# Mutating a minibinder against a bacterial thioesterase-like protein

The target is a thioesterase-like protein from bacteria.

Target sequence: MTLPETHLTVKSEWIDHNGHMNVAFYVLAFDQATDQVYETWGLGLDYPDREQHSIFTIGMNVDYLSEAFQGDPLRVETQLIDMDHKRIHYLHSMYHATGNQLLARNECLCMNIDLATRRSASFPASVIALLNPVMTEHRQLAPPANVGRLLEIRKDSAAVK

Starting binder sequence: MSKVEKTDDGLELIFEEDGFKQRFIINARGITPEEFRKFLEALLEIAKRHKMPELVEFLEKLL

Predicted structure:
Amino acid sequence: MTLPETHLTVKSEWIDHNGHMNVAFYVLAFDQATDQVYETWGLGLDYPDREQHSIFTIGMNVDYLSEAFQGDPLRVETQLIDMDHKRIHYLHSMYHATGNQLLARNECLCMNIDLATRRSASFPASVIALLNPVMTEHRQLAPPANVGRLLEIRKDSAAVK
Amino acid sequence: MSKVEKTDDGLELIFEEDGFKQRFIINARGITPEEFRKFLEALLEIAKRHKMPELVEFLEKLL
Repeated sequence: MTLPETHLTVKSEWIDHNGHMNVAFYVLAFDQATDQVYETWGLGLDYPDREQHSIFTIGMNVDYLSEAFQGDPLRVETQLIDMDHKRIHYLHSMYHATGNQLLARNECLCMNIDLATRRSASFPASVIALLNPVMTEHRQLAPPANVGRLLEIRKDSAAVK
Repeated sequence: MSKVEKTDDGLELIFEEDGFKQRFIINARGITPEEFRKFLEALLEIAKRHKMPELVEFLEKLL
């Protein structure tokens, strides 16, 4: 079993004045990984039109751990950490593809929103059918270190304020 | 009724509309204040691309 992967190569236009990969591009690279997994989870760009729902980010961490340079081959791996009937919690880990040095991490907590009511709502059955196998598969992996301390799906809470 | 609270290494953004309340926890560690502005600009670009008008408005007020 392998996690979903997004592959990138650091381009010259992504380099800041210090010769390093611009911090903004780390975020944009993580967004590409999100787009890729969302397409397979039934949460892609057509989701609002298809289901009249939207997936909304309610929390994000980005940890910048090491620098990246022009020409570096990058690999972003995505792990679904947790989910419930209306939320997903996942982690993108960006590695230097040669030697597997961890460069950065992006942790996201997201909420499904019904666009008609503008309130949180359960995922449609079609989305649950796609997410459940992913969660079952990814649950087999050890939990990533230092994840979920500030971003977590709280169980048994009647209200989130 | 949105507001921003600075933390040690990030922001807590509270976005509130009638019938909808969201709390965004945004942390970016190991970067300078100028780099943090560029981080927020990247978030804005993402919000626009994903057609998230409430988040776009919020980020534009920060920038």

All structures here are computer models, and every effect on binding is predicted from their interfaces rather than measured.

## 1. I31→V / I46→Q

What happens when two binder isoleucines change, I31→V in a loop and I46→Q in helix 1?

Result: The variant ranks worse than the starting sequence, which remains the parent. Binder I31 originally rests on target Y64, and binder I46 on target L28 and D31. The variant has no reliable placement, so lost nonpolar packing is only a possible cause.

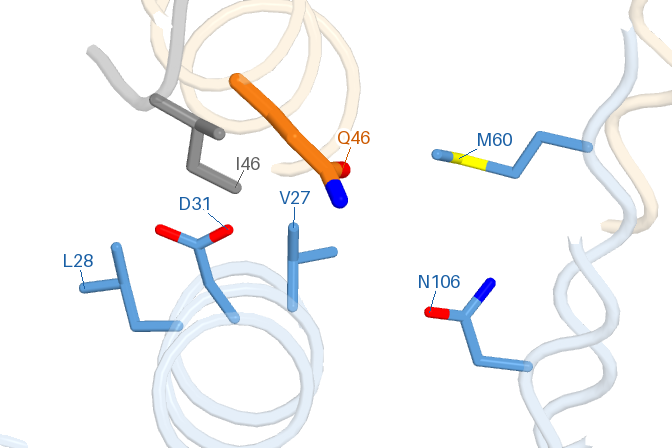
I46→Q near target V27, L28, D31 and M60, with the old side chain gray, the new one orange and target residues blue. Each close-up shows one of several predicted models, with close polar atoms joined by dashes; only those that persist from model to model count as bonds in the text.

## 2. K51→Y

How does the binder respond to an aromatic ring in a loop, K51→Y?

Result: The mutation is predicted to be beneficial and enters the parent sequence. K51 has no stable target contact, and Y51 only grazes target F56, but the binder shifts. In strand 3, binder R23 gains backbone hydrogen bonds to target I58 and M60, and binder Q22 bonds to the target T57 backbone. Binder N27 and R29 give up backbone bonds to target M60 and V62, respectively. This realigned strand pairing may matter more than the ring's own contact.

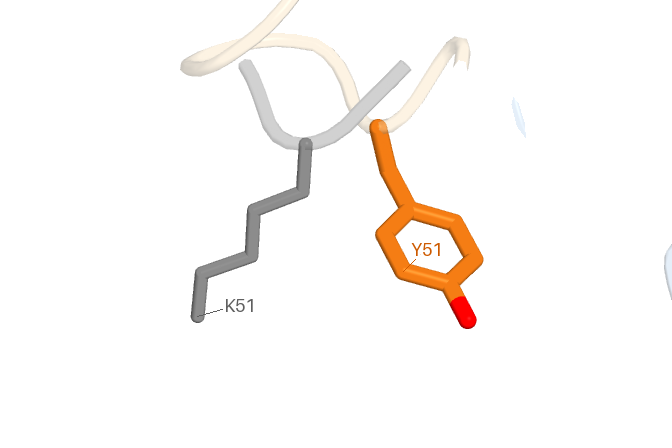
K51→Y, with no target residue near enough to be drawn.

## 3. E34→D

Does shortening an acidic side chain in helix 1, E34→D, matter?

Result: The mutation is predicted to be neutral and is not kept. Binder E34 merely brushes target H17, and D34 has no lasting contact. With the charge preserved, there seems little to lose.

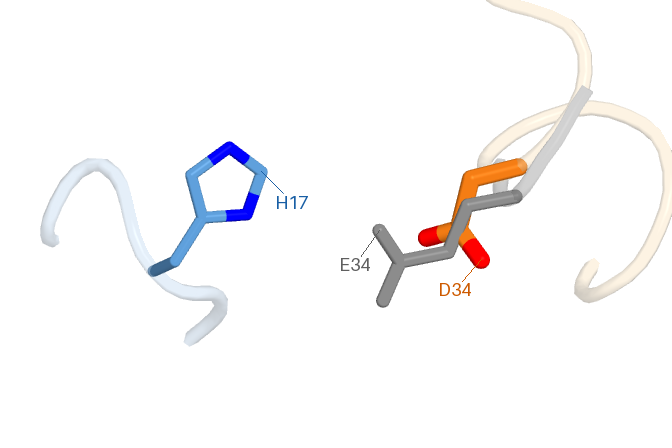
E34→D beside target H17.

## 4. N27→S / F39→Y

What follows from N27→S in strand 3 together with F39→Y in helix 1?

Result: The predicted loss is large, and the parent sequence stands. Binder N27 hydrogen-bonds to target N61 and D63 while its backbone pairs with target V62 and Y64. Binder F39 lies against target V27. Serine may be too short for the side-chain bonds, and tyrosine may bury a hydroxyl, but the variant's position is too uncertain to tell.

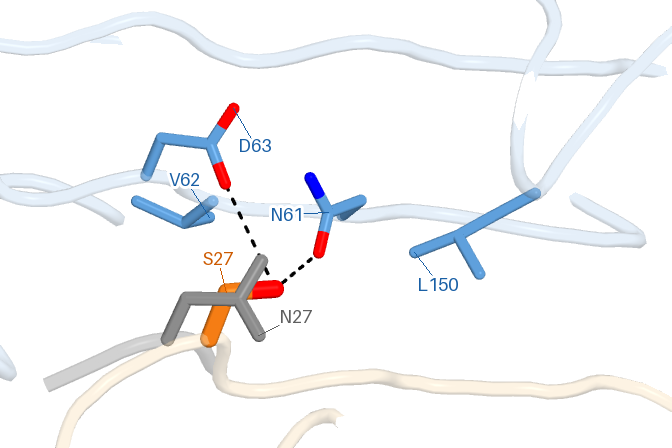
N27→S among target N61, V62, D63 and L150.

## 5. I26→L / E54→I

How does I26→L in strand 3 fare alongside E54→I in helix 2?

Result: This variant is predicted to bind worse and is set aside. Binder I26 touches target Y64, and leucine also reaches target V23 and V62. Binder E54 trades its salt bridge with target R118 for isoleucine packing against target F56 and R118. The lost charge pair may outweigh the added packing, though neither mutation is tested alone.

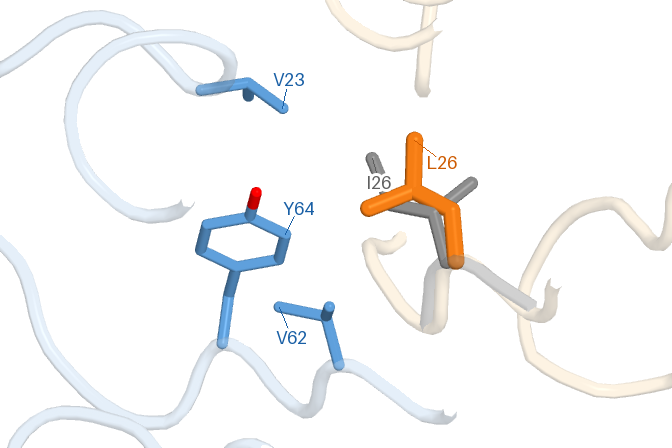
I26→L beside target V23, V62 and Y64.

## 6. I26→F

What does a ring do at the same strand position, with I26→F alone?

Result: It is expected to reduce affinity, so I26 stays. Phenylalanine keeps the contact with target Y64 and adds target V23. Elsewhere, binder R23 loses its hydrogen bond to the target L150 backbone, and binder K38 and A42 lose contact with target N22 and V27, respectively. The ring may nudge helix 1 away.

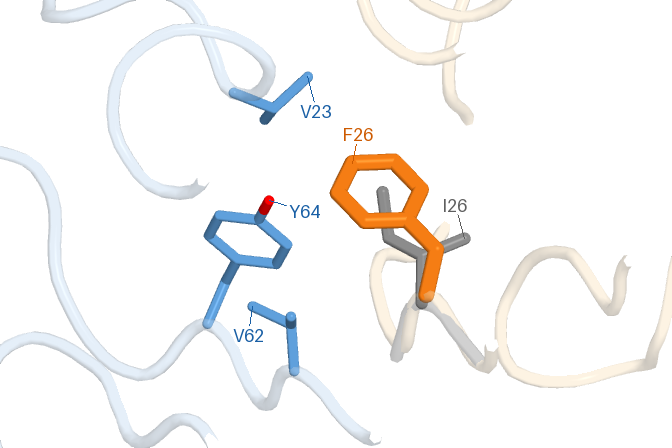
I26→F beside target V23, V62 and Y64.

## 7. A28→I / E34→Q

What is the effect of A28→I in the loop after strand 3, combined with E34→Q in helix 1?

Result: The variant ranks far worse and is dropped. In the parent, binder A28 sits against target Y64, while binder E34 hardly reaches target H17. Isoleucine branches close to the backbone and might crowd the loop, but there is no dependable model of the complex, and the removed charge could also contribute.

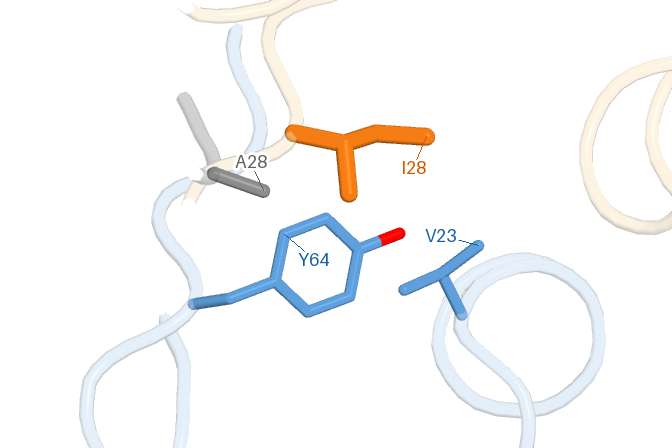
A28→I laid onto the parent's pose, near target V23 and Y64.

## 8. R23→Y / I46→R

Suppose strand 3 loses an arginine, R23→Y, and helix 1 acquires one, I46→R. What is predicted?

Result: The pair is predicted to be deleterious and is not retained. Binder R46 forms a salt bridge with target D31, which I46 only leans on, and hydrogen-bonds to target T34 and N106. However, binder Y23 just skims target I58, lacking R23's bonds to the backbone of target I58, M60 and L150. The strand slips back toward its starting alignment, which plausibly costs more than the salt bridge supplies.

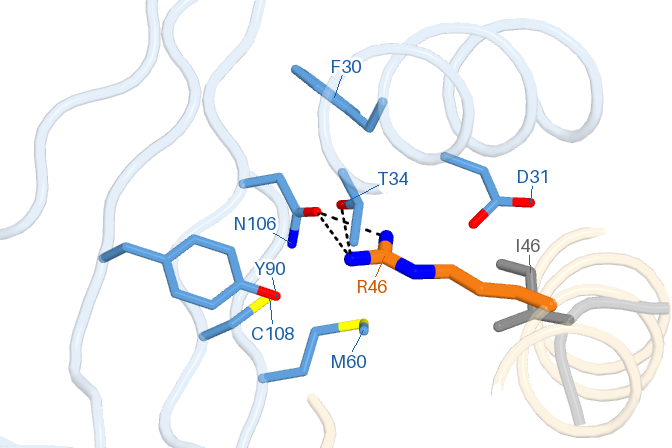
I46→R among target residues including D31, T34, M60 and N106.

## 9. A28→L / P53→H

How do A28→L in the loop and P53→H in helix 2 compare with the parent sequence?

Result: Together they are expected to enhance affinity, and both are carried forward. Binder L28 meets target Y64, as alanine does. Binder H53 lightly touches target R118, whereas proline has no steady partner. Nearby, binder H50 exchanges a hydrogen bond to target D31 for packing on target Y38 and a backbone hydrogen bond with target S54. Leucine may cover the tyrosine more fully, or removing proline may let the backbone settle; the effects cannot be separated.

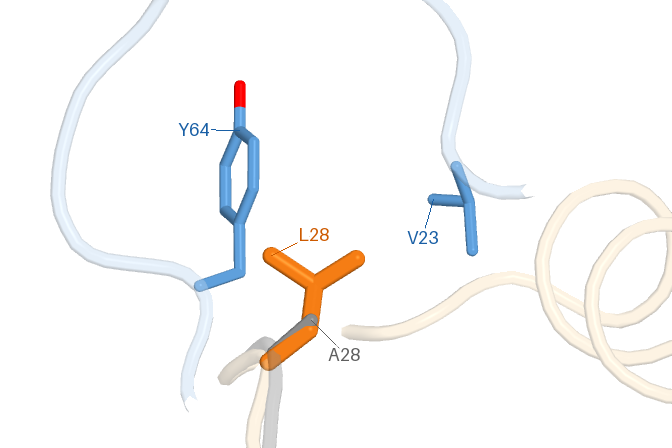
A28→L near target V23 and Y64.

## 10. A42→I

What comes of enlarging a helix 1 alanine, A42→I?

Result: The variant is predicted to bind far worse, so alanine remains. Binder A42 nestles among target A24, V27 and L28, and with isoleucine no convincing bound arrangement emerges. The patch is nonpolar but probably has room for little more than a methyl group.

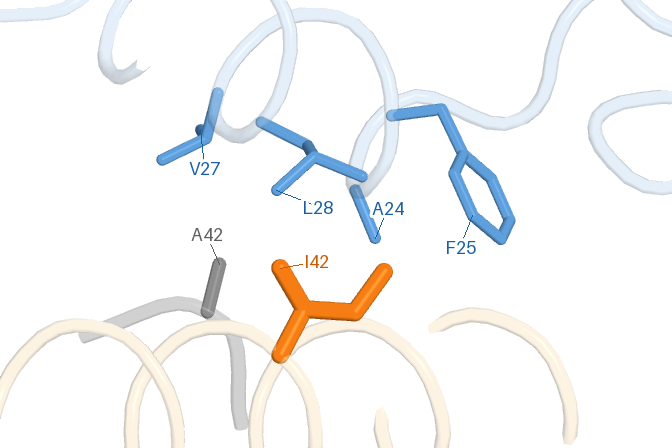
A42→I among target A24, F25, V27 and L28.

## 11. F39→N / Y51→F

What happens when two aromatic residues change, F39→N in helix 1 and Y51→F in the following loop?

Result: A large predicted loss leaves the parent sequence unchanged. Binder F39 contacts target V27, and binder Y51 now rests on target P48 and makes a backbone hydrogen bond with target R118. The variant cannot be placed reliably. Replacing a nonpolar ring with a small amide is the more drastic change, but the missing tyrosine hydroxyl may matter too.

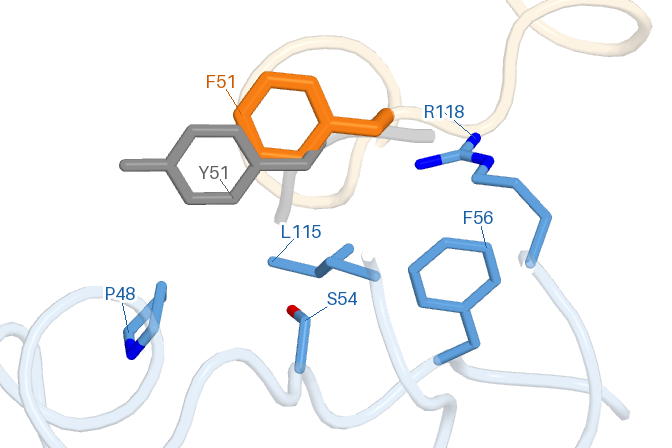
Y51→F laid onto the parent's pose, near target P48, F56, L115 and R118.

## 12. K38→E / A42→T

How does helix 1 respond to a charge reversal, K38→E, together with A42→T?

Result: The combination ranks far worse and is discarded. The binder adopts a different pose. Its K38 grazes target A24 in the parent, whereas E38 lies against the like-charged target D16. Binder T42 hydrogen-bonds to target N22 and touches target A24 and F25, losing alanine's contacts with target V27 and L28. Both repulsion and crowding are plausible causes.

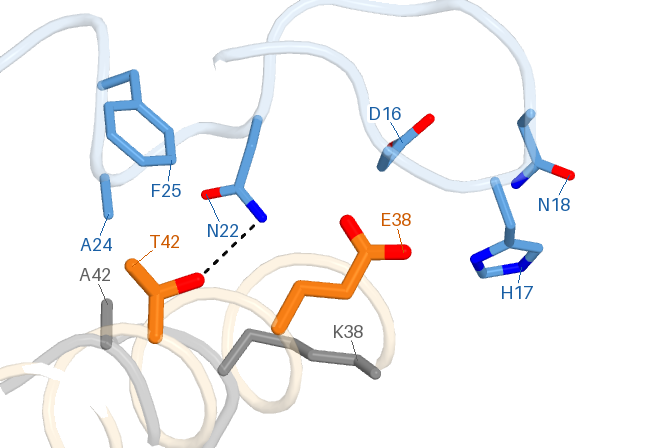
K38→E / A42→T, with the parent binder laid onto the variant's pose, near target D16, N22, A24 and F25.

## 13. F24→Y

What difference does an added hydroxyl make in strand 3, F24→Y?

Result: The mutation is predicted to be deleterious, and F24 is retained. Either ring lies against target T57 and M60, so the contacts do not explain the difference. Stripping water from the hydroxyl is one possible cost.

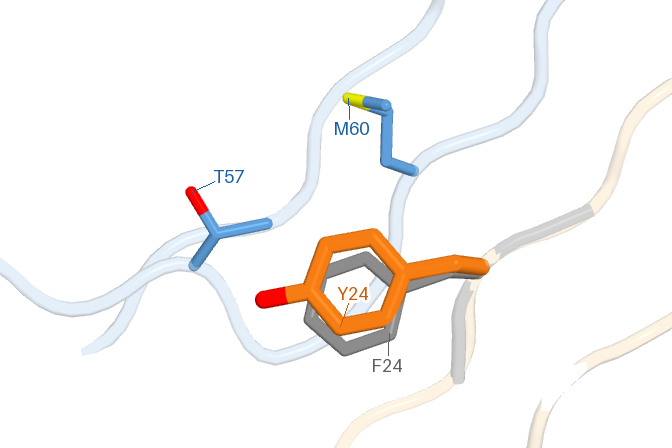
F24→Y beside target T57 and M60.

## 14. K38→I

What if the helix 1 lysine becomes nonpolar, K38→I?

Result: Affinity is expected to fall sharply, so lysine stays. Binder K38 has only a glancing contact with target A24, and the variant finds no well-defined pose. So slight a contact does not account for the outcome; a branched, hydrophobic residue may suit this helical position poorly.

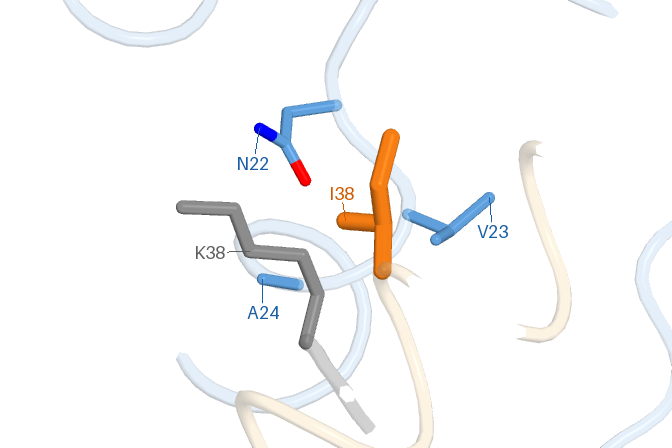
K38→I near target N22, V23 and A24.

## 15. F39→L / E54→D

How do two conservative mutations fare, F39→L in helix 1 and E54→D in helix 2?

Result: They are predicted to be strongly deleterious as a pair, and neither is kept. Binder F39 covers target V27, and binder E54 forms a salt bridge with target R118. The replacements preserve chemical character but may lack reach, an inference left open by the variant's uncertain placement.

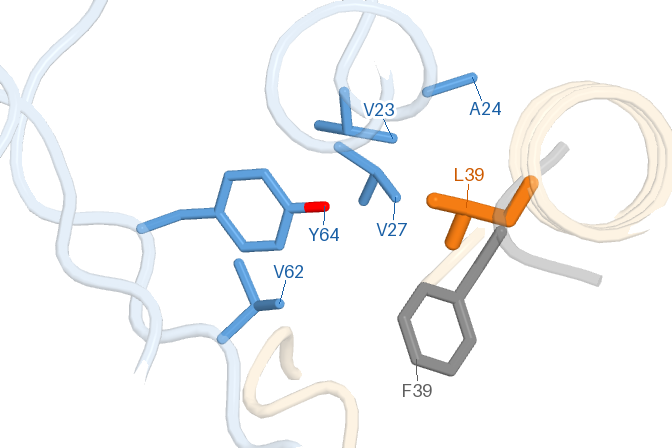
F39→L among target V23, A24, V27, V62 and Y64.

## 16. R23→K / F24→M

What results from changing neighbors in strand 3, R23→K and F24→M?

Result: The variant is predicted to bind far worse than the parent sequence, which is retained. Binder R23 bonds to the backbone of target I58, M60 and L150, while binder F24 rests on target T57 and M60. No trustworthy pose is found for the variant. Lysine can still pair through its backbone, so the loss may stem from removing arginine's guanidinium group or phenylalanine's rigid ring.

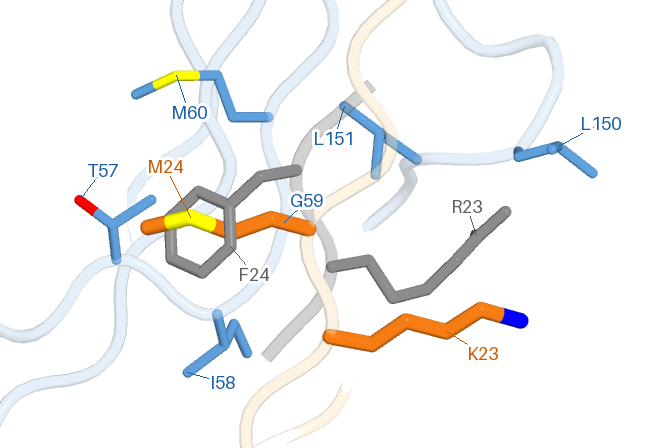
R23→K / F24→M near target T57, I58, M60 and L150.

## 17. F20→I / I25→T

What do two smaller side chains do in strand 3, F20→I and I25→T?

Result: The variant ranks better and becomes the parent sequence. Binder T25 keeps isoleucine's backbone pairing with target M60 and V62 and its packing on target N61, and adds a hydrogen bond to N61. Binder F20 presses on target F56, I58 and I113, whereas I20 only skims that area. Binder I26 and Y51 gain contacts with target V62 and L115, respectively, while binder R23 and N27 lose hydrogen bonds to target L150 and N61. Threonine's hydroxyl plausibly suits the neighboring amide, but neither mutation can be credited alone.

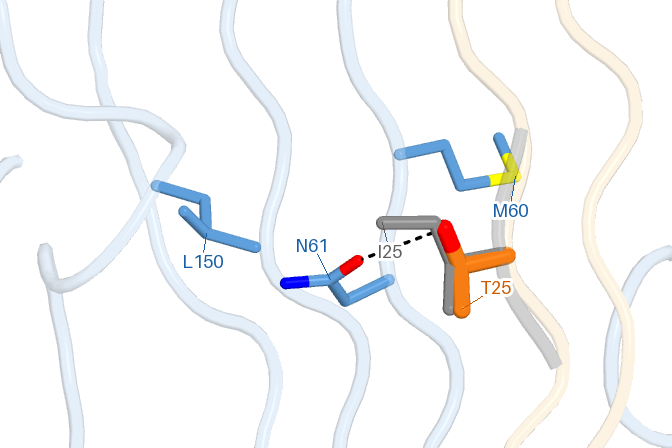
I25→T near target M60, N61 and L150.

## What this target wants from a binder

The best design carries F20→I / I25→T / A28→L / K51→Y / P53→H. It ranks far better than the start, and its interface is modelled with confidence.

Final sequence: MSKVEKTDDGLELIFEEDGIKQRFTINLRGITPEEFRKFLEALLEIAKRHYMHELVEFLEKLL

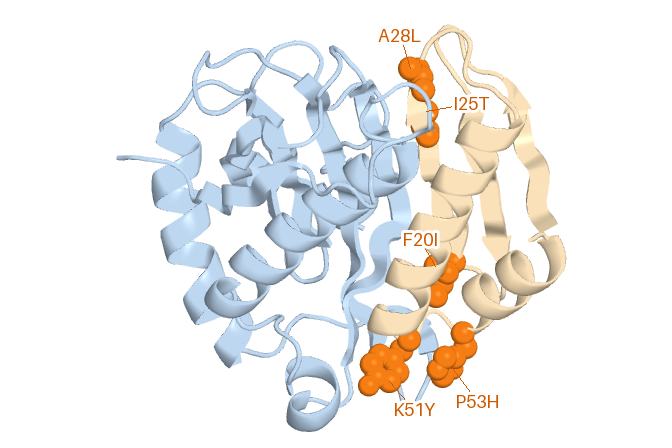
The final complex, with the target pale blue, the binder pale orange and side chains that differ from the start as orange spheres.

The predictions favor a binder strand whose residues 23, 25 and 27 pair with the backbone of target I58, M60, V62 and Y64. Polar side chains at binder 25 and 27 meet target N61 and D63, while nonpolar binder F24, I26 and L28 cover target M60, V62 and Y64.

In helix 1, they favor a tiny residue at binder 42, facing target A24, V27 and L28, and lysine at binder 38. Phenylalanine appears preferred at binder 39, although it is never changed alone. Binder R49 and E54 supply opposite charges to target D31 and R118, and binder H50 and Y51 lay rings against target Y38 and P48.

Single mutations argue against a hydroxyl on binder F24, a ring at 26, and isoleucine at 38 or 42. Paired mutations suggest, less firmly, keeping binder 46 nonpolar and 54 a glutamate. Added contacts alone do not ensure a predicted gain, especially when they come at the expense of strand pairing, close helix packing or a salt bridge.